A binder for this site on aspartate 1-decarboxylase has to satisfy a mixed surface, where acidic side chains lie near an arginine and a nonpolar patch borders exposed backbone that can form hydrogen bonds. The binder here is an antibody Fv. Its structures, and whether each replacement strengthens or weakens binding, are computed predictions that no measurement has confirmed.

Target sequence: MQCTMLKAKLHQARVTHAELEYEGSCAIDGDLMDMAGILEYEQIQIYNIDNGERFETYAIRGEAGSKIISVNGAAAHKAQPGDRVIICAYANYTSAELINFKPSLIYMAEGNEVKGTSNAIPVQVA

Starting design: VH: EVQLVQSGAEVKKPGSSVKVSCKASGGTFSEYAISWVRQAPGQGLEWMGVIFLSLGRIDYAQKFQGRVTITADESTSTAYMELSSLRSEDTAVYYCARAQDIITWSALGYWGQGTLVTVSS VL: NFMLTQPHSVSESPGKTVTISCTRSSGEIKDYAVQWYQQRPGSAPTTVIYRNKNRPSGVPDRFSGSIDSSSNSASLTISGLKTEDEADYYCQSLGDGPWYVVFGGGTKLTVL

Folding the sequences together gives this model.
């Protein structure tokens, strides 16, 4: 049996650019991609907290250290600079791989600095 | 000040296993990646793998896959590297290294003093 | 297979400038941050450059790093060379996949 699981998440990253005229993609600071284990051309899901849009695209590497998050092409209609987004990568895992599975959770601060990391989401308390 | 203190030198027989410890002090242990690097006599540096507890990552170089196990104990701020099925070519100094910062996990900023492992019959 | 190629040795006189190269065999040098480590005989490595050009605290500004996309290489430059700079120098970067680290073969710097 295989399950599709959350491999990695960049939580509340800020969109820095929206480039309608560039090829459809999302450029992500290469340091963030390396930390999340997201490959160039890997499929990602983007959830826009500020406008409710959800879309999928592929990642391309931005300059390492630039803090860039650029939503390119037609997806630029779904986000604008300053929007908060959640960028998720999913992968398929076998039952054996799931035994010790943990997602890589990266929490973003202003300027797309990394404020913290986690491998589990706390139990939600009402 | 970040310091990494490793366990002492070991002499091992072929076919056995070795477990090297790396105790971190002067910083937050689980928030940074810890890598293991070895250096055979007269040779260069060779990356073995990494543990990044808070990010839920453990990864190994392909060459060591199946023979190396990297673990950590948060309560003692100690990382461990265990290498099994030892051969004479595994004779080397083994280093642990902590990442320079959280985001640049592959930049090895702080190094342990090294642990000599000698494999001989 | 992926490699970072360094010259085996370099030498230069005190007070002069030396440059040590590190050439990436596949993928583009600009896409994967390069680190540089110094290792004196009998000692653990120390970090002199990270992320292409940044110096850790305590590393003199006569150590500098750069990259050159046209030659697909990184460089460590040491100006005002001192006898204490005599050491082995290793470049390091990521391989062609996530969480995969590779070192160059090392360069022995002799100061004479």
């Amino acid at each position: 049996m295989q399950c599709t699981m959350l491999k990695a998440k960049l939580h509340q990253a800020r969109v820095t650019h929206a480039e309608l005229e560039y090829e459809g993609s999302c450029a992500i600071d290469g340091d963030l991609m390396d930390m999340a284990g997201i490959l160039e051309y890997e499929q990602i899901q983007i959830y826009n907290i500020d406008n409710g849009e959800r879309f999928e695209t592929y990642a391309i590497r931005g300059e390492a250290g630039s803090k860039i998050i650029s939503v390119n092409g037609a997806a630029a209609h779904k986000a604008q600079p300053g929007d908060r987004v959640i960028i998720c990568a999913y992968a398929n895992y076998t039952s054996a791989e799931l035994i010790n599975f943990k997602p890589s959770l990266i929490y973003m601060a202003e300027g797309n600095e990394v404020k913290g990391t986690s491998n589990a989401i706390p139990v939600q308390v009402a | 000040e970040v310091q990494l203190v490793q366990s002492g030198a070991e002499v091992k027989k072929p076919g056995s296993s070795v477990k090297v410890s790396c105790k971190a002090s002067g910083g937050t242990f689980s928030e940074y990646a810890i890598s293991w690097v070895r250096q055979a006599p007269g040779q260069g540096l060779e990356w073995m793998g990494v543990i990044f507890l808070s990010l839920g990552r453990i990864d190994y170089a392909q060459k060591f896959q199946g023979r190396v196990t990297i673990t950590a104990d948060e309560s003692t701020s100690t990382a461990y590297m265990e290498l099994s099925s030892l051969r004479s070519e595994d004779t080397a100094v083994y280093y642990c290294a902590r990442a320079q910062d959280i985001i640049t996990w592959s930049a090895l900023g702080y190094w342990g003093q090294g642990t000599l492992v000698t494999v001989s019959s | 297979n992926f490699m970072l190629t360094q010259p085996h040795s370099v030498s230069e006189s005190p007070g002069k400038t030396v440059t040590i190269s590190c050439t990436r065999s596949s993928g583009e040098i600009k896409d994967y941050a390069v680190q540089w480590y110094q290792q004196r005989p009998g000692s653990a490595p120390t970090t002199v450059i990270y992320r292409n050009k940044n110096r850790p605290s305590g590393v003199p500004d006569r150590f500098s790093g750069s990259i050159d996309s046209s030659s697909n290489s990184a460089s460590l430059t040491i100006s005002g060379l001192k006898t204490e700079d005599e050491a082995d120098y290793y470049c390091q970067s990521l391989g062609d996949g996530p969480w995969y680290v590779v070192f160059g073969g090392g360069t022995k710097l002799t100061v004479l």

Numbering runs sequentially along each chain and follows no antibody scheme. Binder residues are marked heavy or light.

The first mutant carries D to T at position 31 of the light chain, where the aspartate rests against target R61 and hydrogen bonds to it through the backbone. The replacement is expected to help, and it is kept. Threonine preserves both interactions, although a few contacts with target L32 and M35 lapse elsewhere. A small neutral residue may sit more comfortably near target E40 and E63.

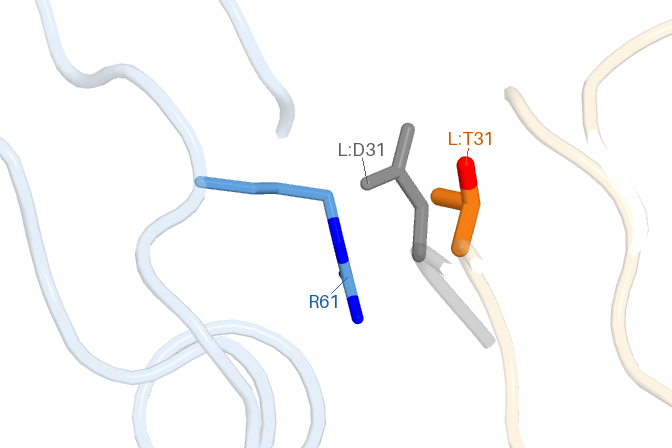
D to T at light position 31 beside target R61, with the old side chain gray, the new one orange and the target blue. Throughout, dashed lines are the polar contacts of just the one model drawn; some don't hold up in repeat predictions, and the text doesn't count them.

Next door, light Y32 also leans on target R61, and this mutant has Y to F at position 32. Removing the hydroxyl is expected to help, so phenylalanine joins threonine in the best design so far. The ring still meets target R61, and the contacts offer no explanation for the gain.

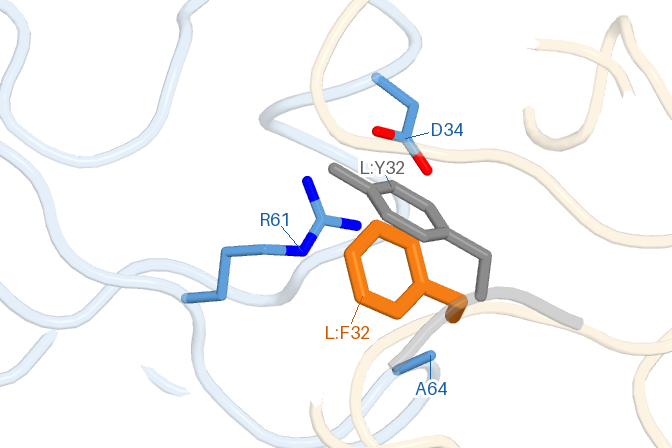
Y to F at light position 32, with target D34, R61 and A64.

D to Y at position 96 of the light chain replaces an aspartate that touches target L39 and E40, hydrogen bonds to the latter's backbone and forms a salt bridge with target R61. This is expected to hurt badly. Tyrosine retains only contact with target E40, and other light residues lose hold of target D34, G62 and A64. The cause could be the missing charge or the added bulk.

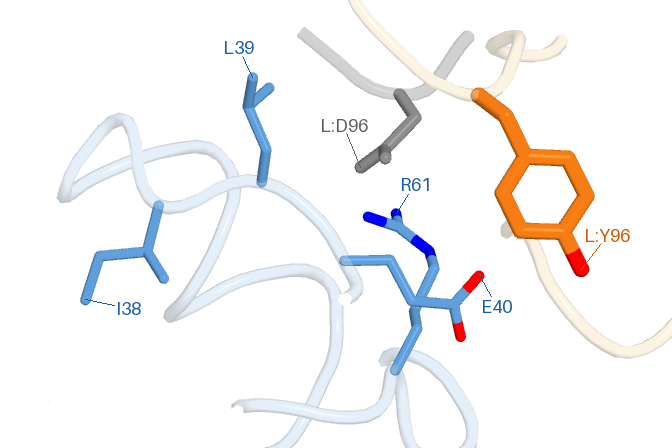
D to Y at light position 96, with target L39, E40 and R61.

Light K30 shares a backbone hydrogen bond with target A64. With K to R at position 30, predicted binding is essentially unchanged, and lysine stays. Arginine makes the same bond, which needs no particular side chain.

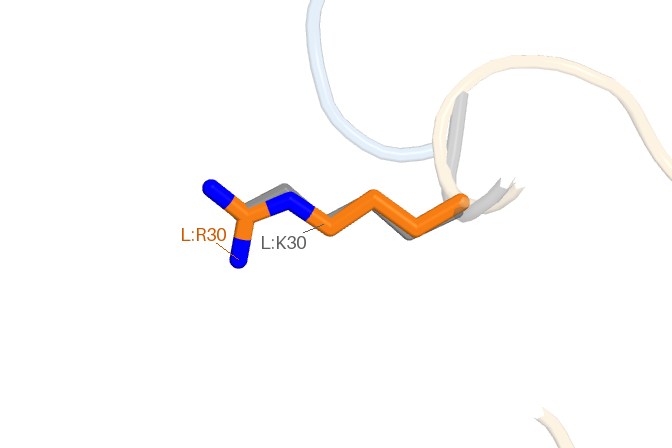
K to R at light position 30, with no target residue near enough to draw.

L to S at position 94 of the light chain shortens a side chain that lies against target D34. The replacement is expected to hurt severely. The mutant cannot be placed reliably on the target, so its contacts are unknown, though leucine may supply support that a small polar residue cannot.

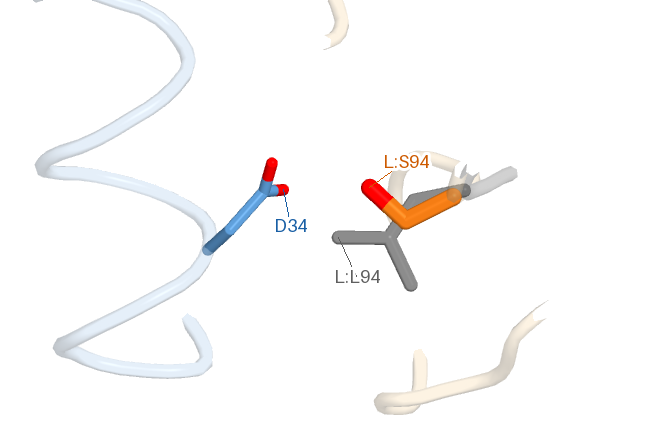
L to S at light position 94, overlaid on the earlier design's pose beside target D34.

In the best design so far, light T31 touches target R61 and G62 and keeps its backbone bond to that arginine. T to R at position 31 is expected to hurt a great deal. A salt bridge to target E40 appears, but the contact with target G62 goes, as does the bond from light K30 to target A64. The long side chain probably displaces the loop.

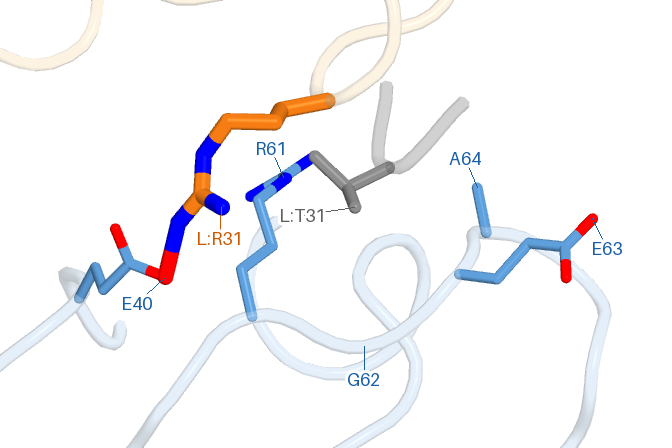
T to R at light position 31, with target E40, R61, G62 and A64.

T to W at position 31 puts a broad ring in place of the same light chain threonine, against target R61 and G62. It too is expected to hurt greatly. Tryptophan keeps those contacts and adds target E63, so touching more of the target is no guarantee of improvement. Its size may strain the fit.

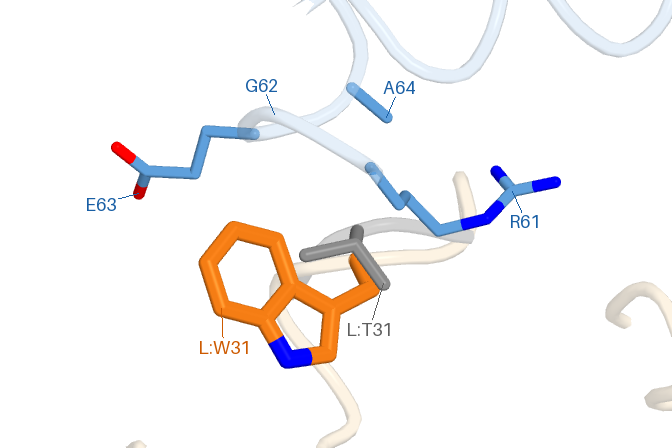
T to W at light position 31, with target R61, G62 and E63.

On the heavy chain, G to N at position 56 adds a side chain where glycine only grazes target K102 and N119. The addition is expected to hurt. Asparagine presses on both, while heavy S54 loses its backbone bond to target S118 and heavy L55 leaves target I106. The loop may need the compactness or backbone freedom of glycine.

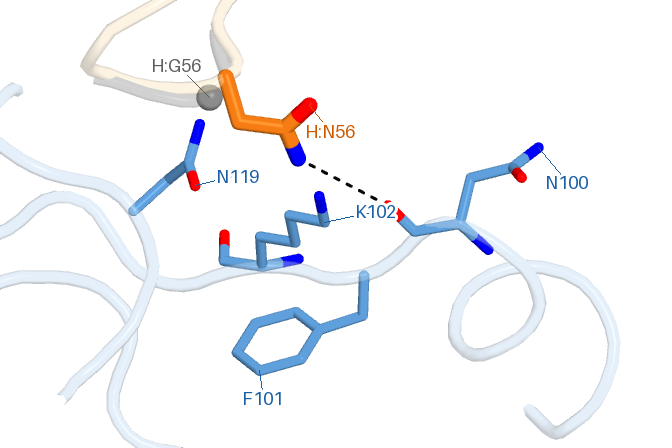
G to N at heavy position 56, with target K102 and N119.

Heavy S54 hydrogen bonds to target T117 and pairs with the backbone of target S118 and N119. S to K at position 54 is expected to make little difference, and serine remains. Lysine lies along target T117 and keeps the backbone bond to target N119, perhaps making up in packing for the bonds it loses.

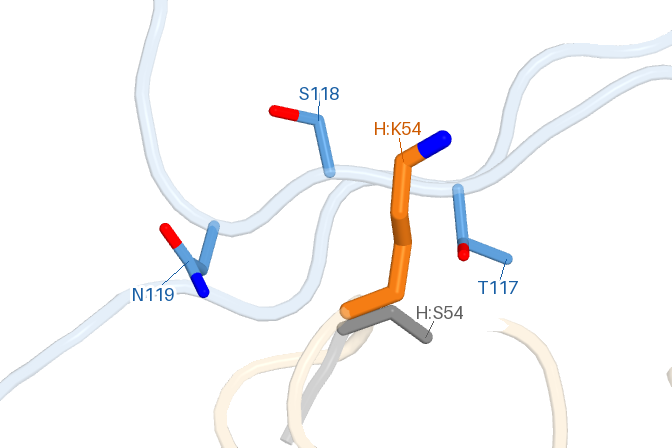
S to K at heavy position 54, with target T117, S118 and N119.

I to P at position 102 of the heavy chain alters a residue that just brushes target M35 and T117. Proline is expected to hurt. It keeps only the faint contact with target M35, which heavy I103 now packs against. Contacts explain little here, but the ring may restrict the loop unfavorably.

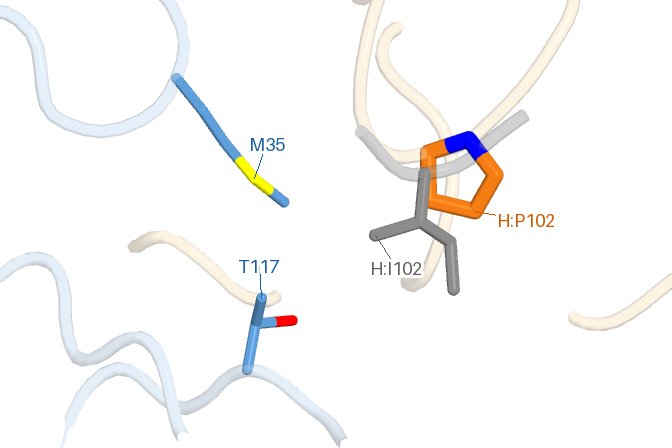
I to P at heavy position 102, with target M35 and T117.

Heavy G56, scarcely in reach of target K102 and N119, changes again with G to L at position 56. This replacement is expected to hurt substantially. Leucine contacts both residues, and its neighbors rearrange: despite some new contacts, heavy L53 and S54 lose backbone bonds to target N119 and S118, and heavy L55 leaves target M35. With polar and nonpolar side chains both disfavored, lack of room is a likely cause.

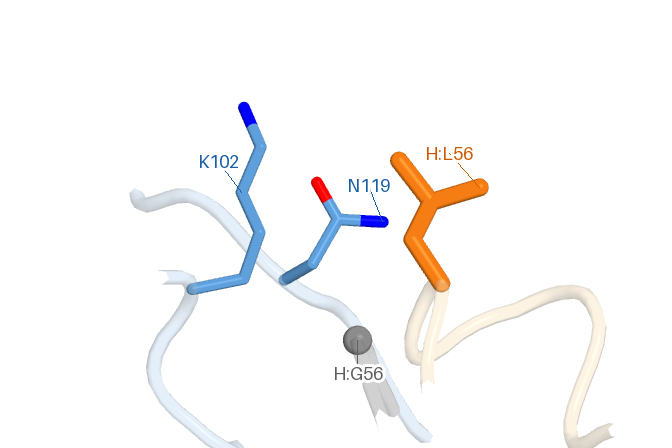
G to L at heavy position 56, with target K102 and N119.

Light A33 makes only glancing contact with target D31 and A64. A to F at position 33 is expected to hurt. The ring reaches target A64 and light F32 gains target D34, but light K30 and T31 lose their links to target A64 and G62. A rigid nonpolar group seems to shift the loop while offering the nearby carboxylate no partner.

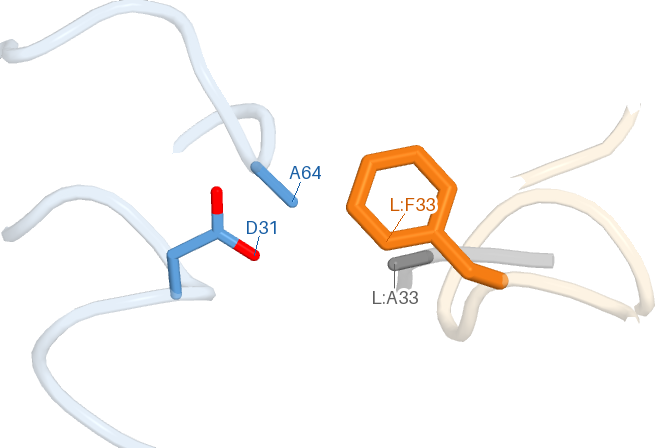
A to F at light position 33, with target D31 and A64.

D to G at position 96 of the light chain removes the side chain that meets target L39, E40 and R61. The expected effect is neutral, and aspartate is retained. Glycine merely skims target L39, and heavy L55 loses target I106. The salt bridge therefore looks dispensable, which points to bulk as the trouble with tyrosine.

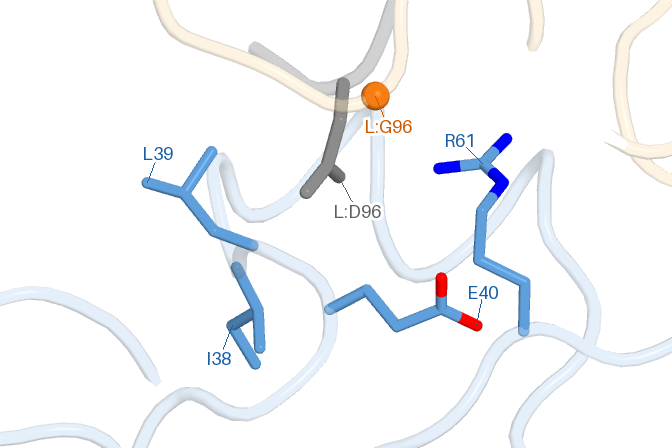
D to G at light position 96, with target L39, E40 and R61.

The backbone of heavy L53 hydrogen bonds to target N119. Introducing L to P at position 53 is expected to hurt. Proline makes no lasting contact, heavy S54 loses its bond to target S118, and heavy L55 loses its hold on target M35 and its bond to target S104. Lacking an amide hydrogen and constrained by its ring, proline probably distorts this stretch.

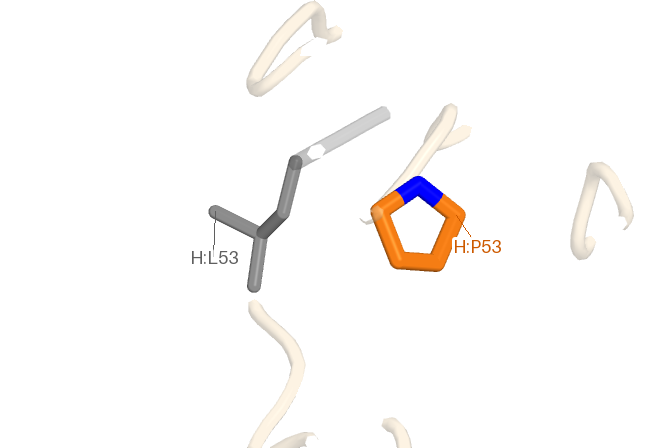
L to P at heavy position 53, with no target residue near enough to draw.

T to K at position 31 revisits the light chain threonine beside target R61 and G62. Lysine is expected to hurt. Like arginine, it forms a salt bridge with target E40 and gives up target G62, again suggesting that a compact fit matters more here than charge pairing.

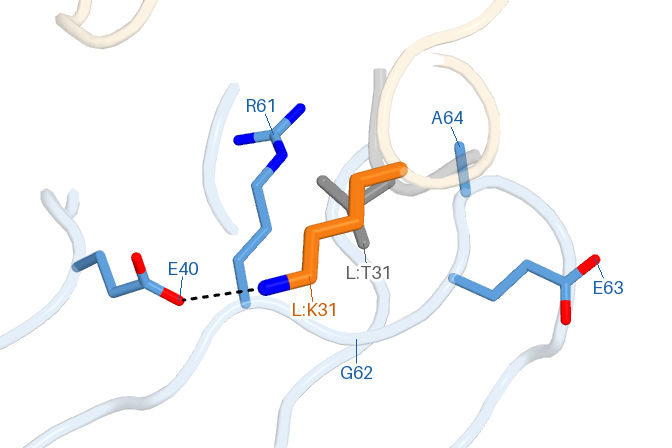
T to K at light position 31, with target E40, R61 and G62.

A to R at position 33 of the light chain lengthens the residue that hardly reaches target D31 and A64. The replacement is expected to help and is carried forward. Arginine packs against both and forms a salt bridge with target D31, with no contacts lost elsewhere. Its flexibility and complementary charge plausibly set it apart from phenylalanine.

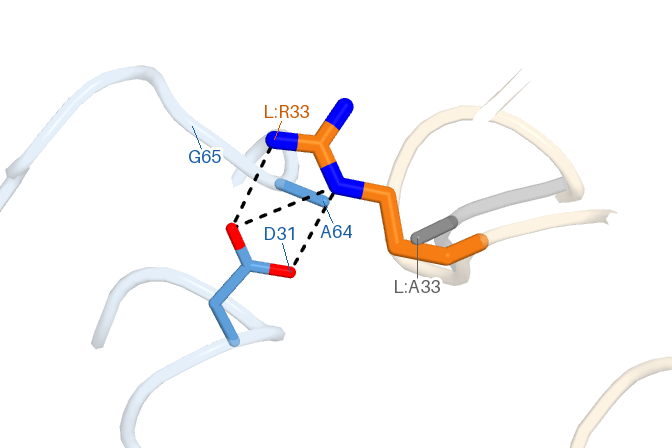
A to R at light position 33, with target D31, A64 and G65.

F to W at position 32 of the light chain enlarges the ring resting on target R61. The larger ring is expected to hurt. It still meets target R61, but light K30 loses its bond to target A64, and light T31 loses a hydrogen bond to target R61 and contact with target G62. Tryptophan likely crowds its neighbors.

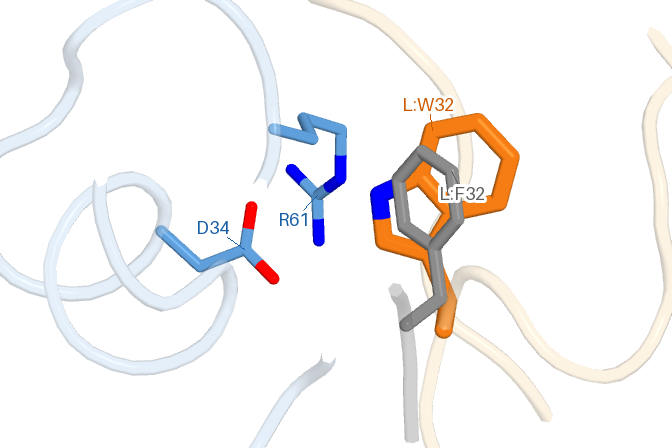
F to W at light position 32, with target D34 and R61.

The best design overall combines three light chain replacements: D to T at position 31, Y to F at position 32 and A to R at position 33. Together they are expected to help greatly relative to the start, and the interface is modelled with confidence.

Final design: VH: EVQLVQSGAEVKKPGSSVKVSCKASGGTFSEYAISWVRQAPGQGLEWMGVIFLSLGRIDYAQKFQGRVTITADESTSTAYMELSSLRSEDTAVYYCARAQDIITWSALGYWGQGTLVTVSS VL: NFMLTQPHSVSESPGKTVTISCTRSSGEIKTFRVQWYQQRPGSAPTTVIYRNKNRPSGVPDRFSGSIDSSSNSASLTISGLKTEDEADYYCQSLGDGPWYVVFGGGTKLTVL

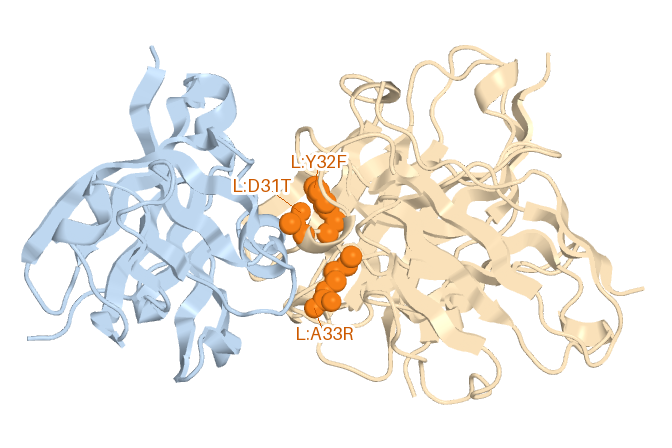
The final complex, with the target pale blue, the binder pale orange and the side chains that differ from the start as orange spheres.

Against this target, the predictions favor a closely fitted first light chain loop: small, neutral threonine at position 31 against target R61 and G62, phenylalanine at 32 on target R61, and arginine at 33 paired with target D31. They also favor keeping light L94 against target D34. On the heavy chain, positions 53 to 55 supply backbone hydrogen bonds, with glycine preferred at 56. Heavy L55 covers the nonpolar patch around target M35 and I106, and heavy R57, I103 and W105 engage the target helix spanning D31 to M35, though none of these four has been varied.

The predictions disfavor long or bulky residues at light 31, tryptophan at light 32, aromatic rings at light 33 and 96, and proline at heavy 53 or 102. A new salt bridge or extra packing is favored when the surrounding contacts, especially the backbone hydrogen bonds, survive it.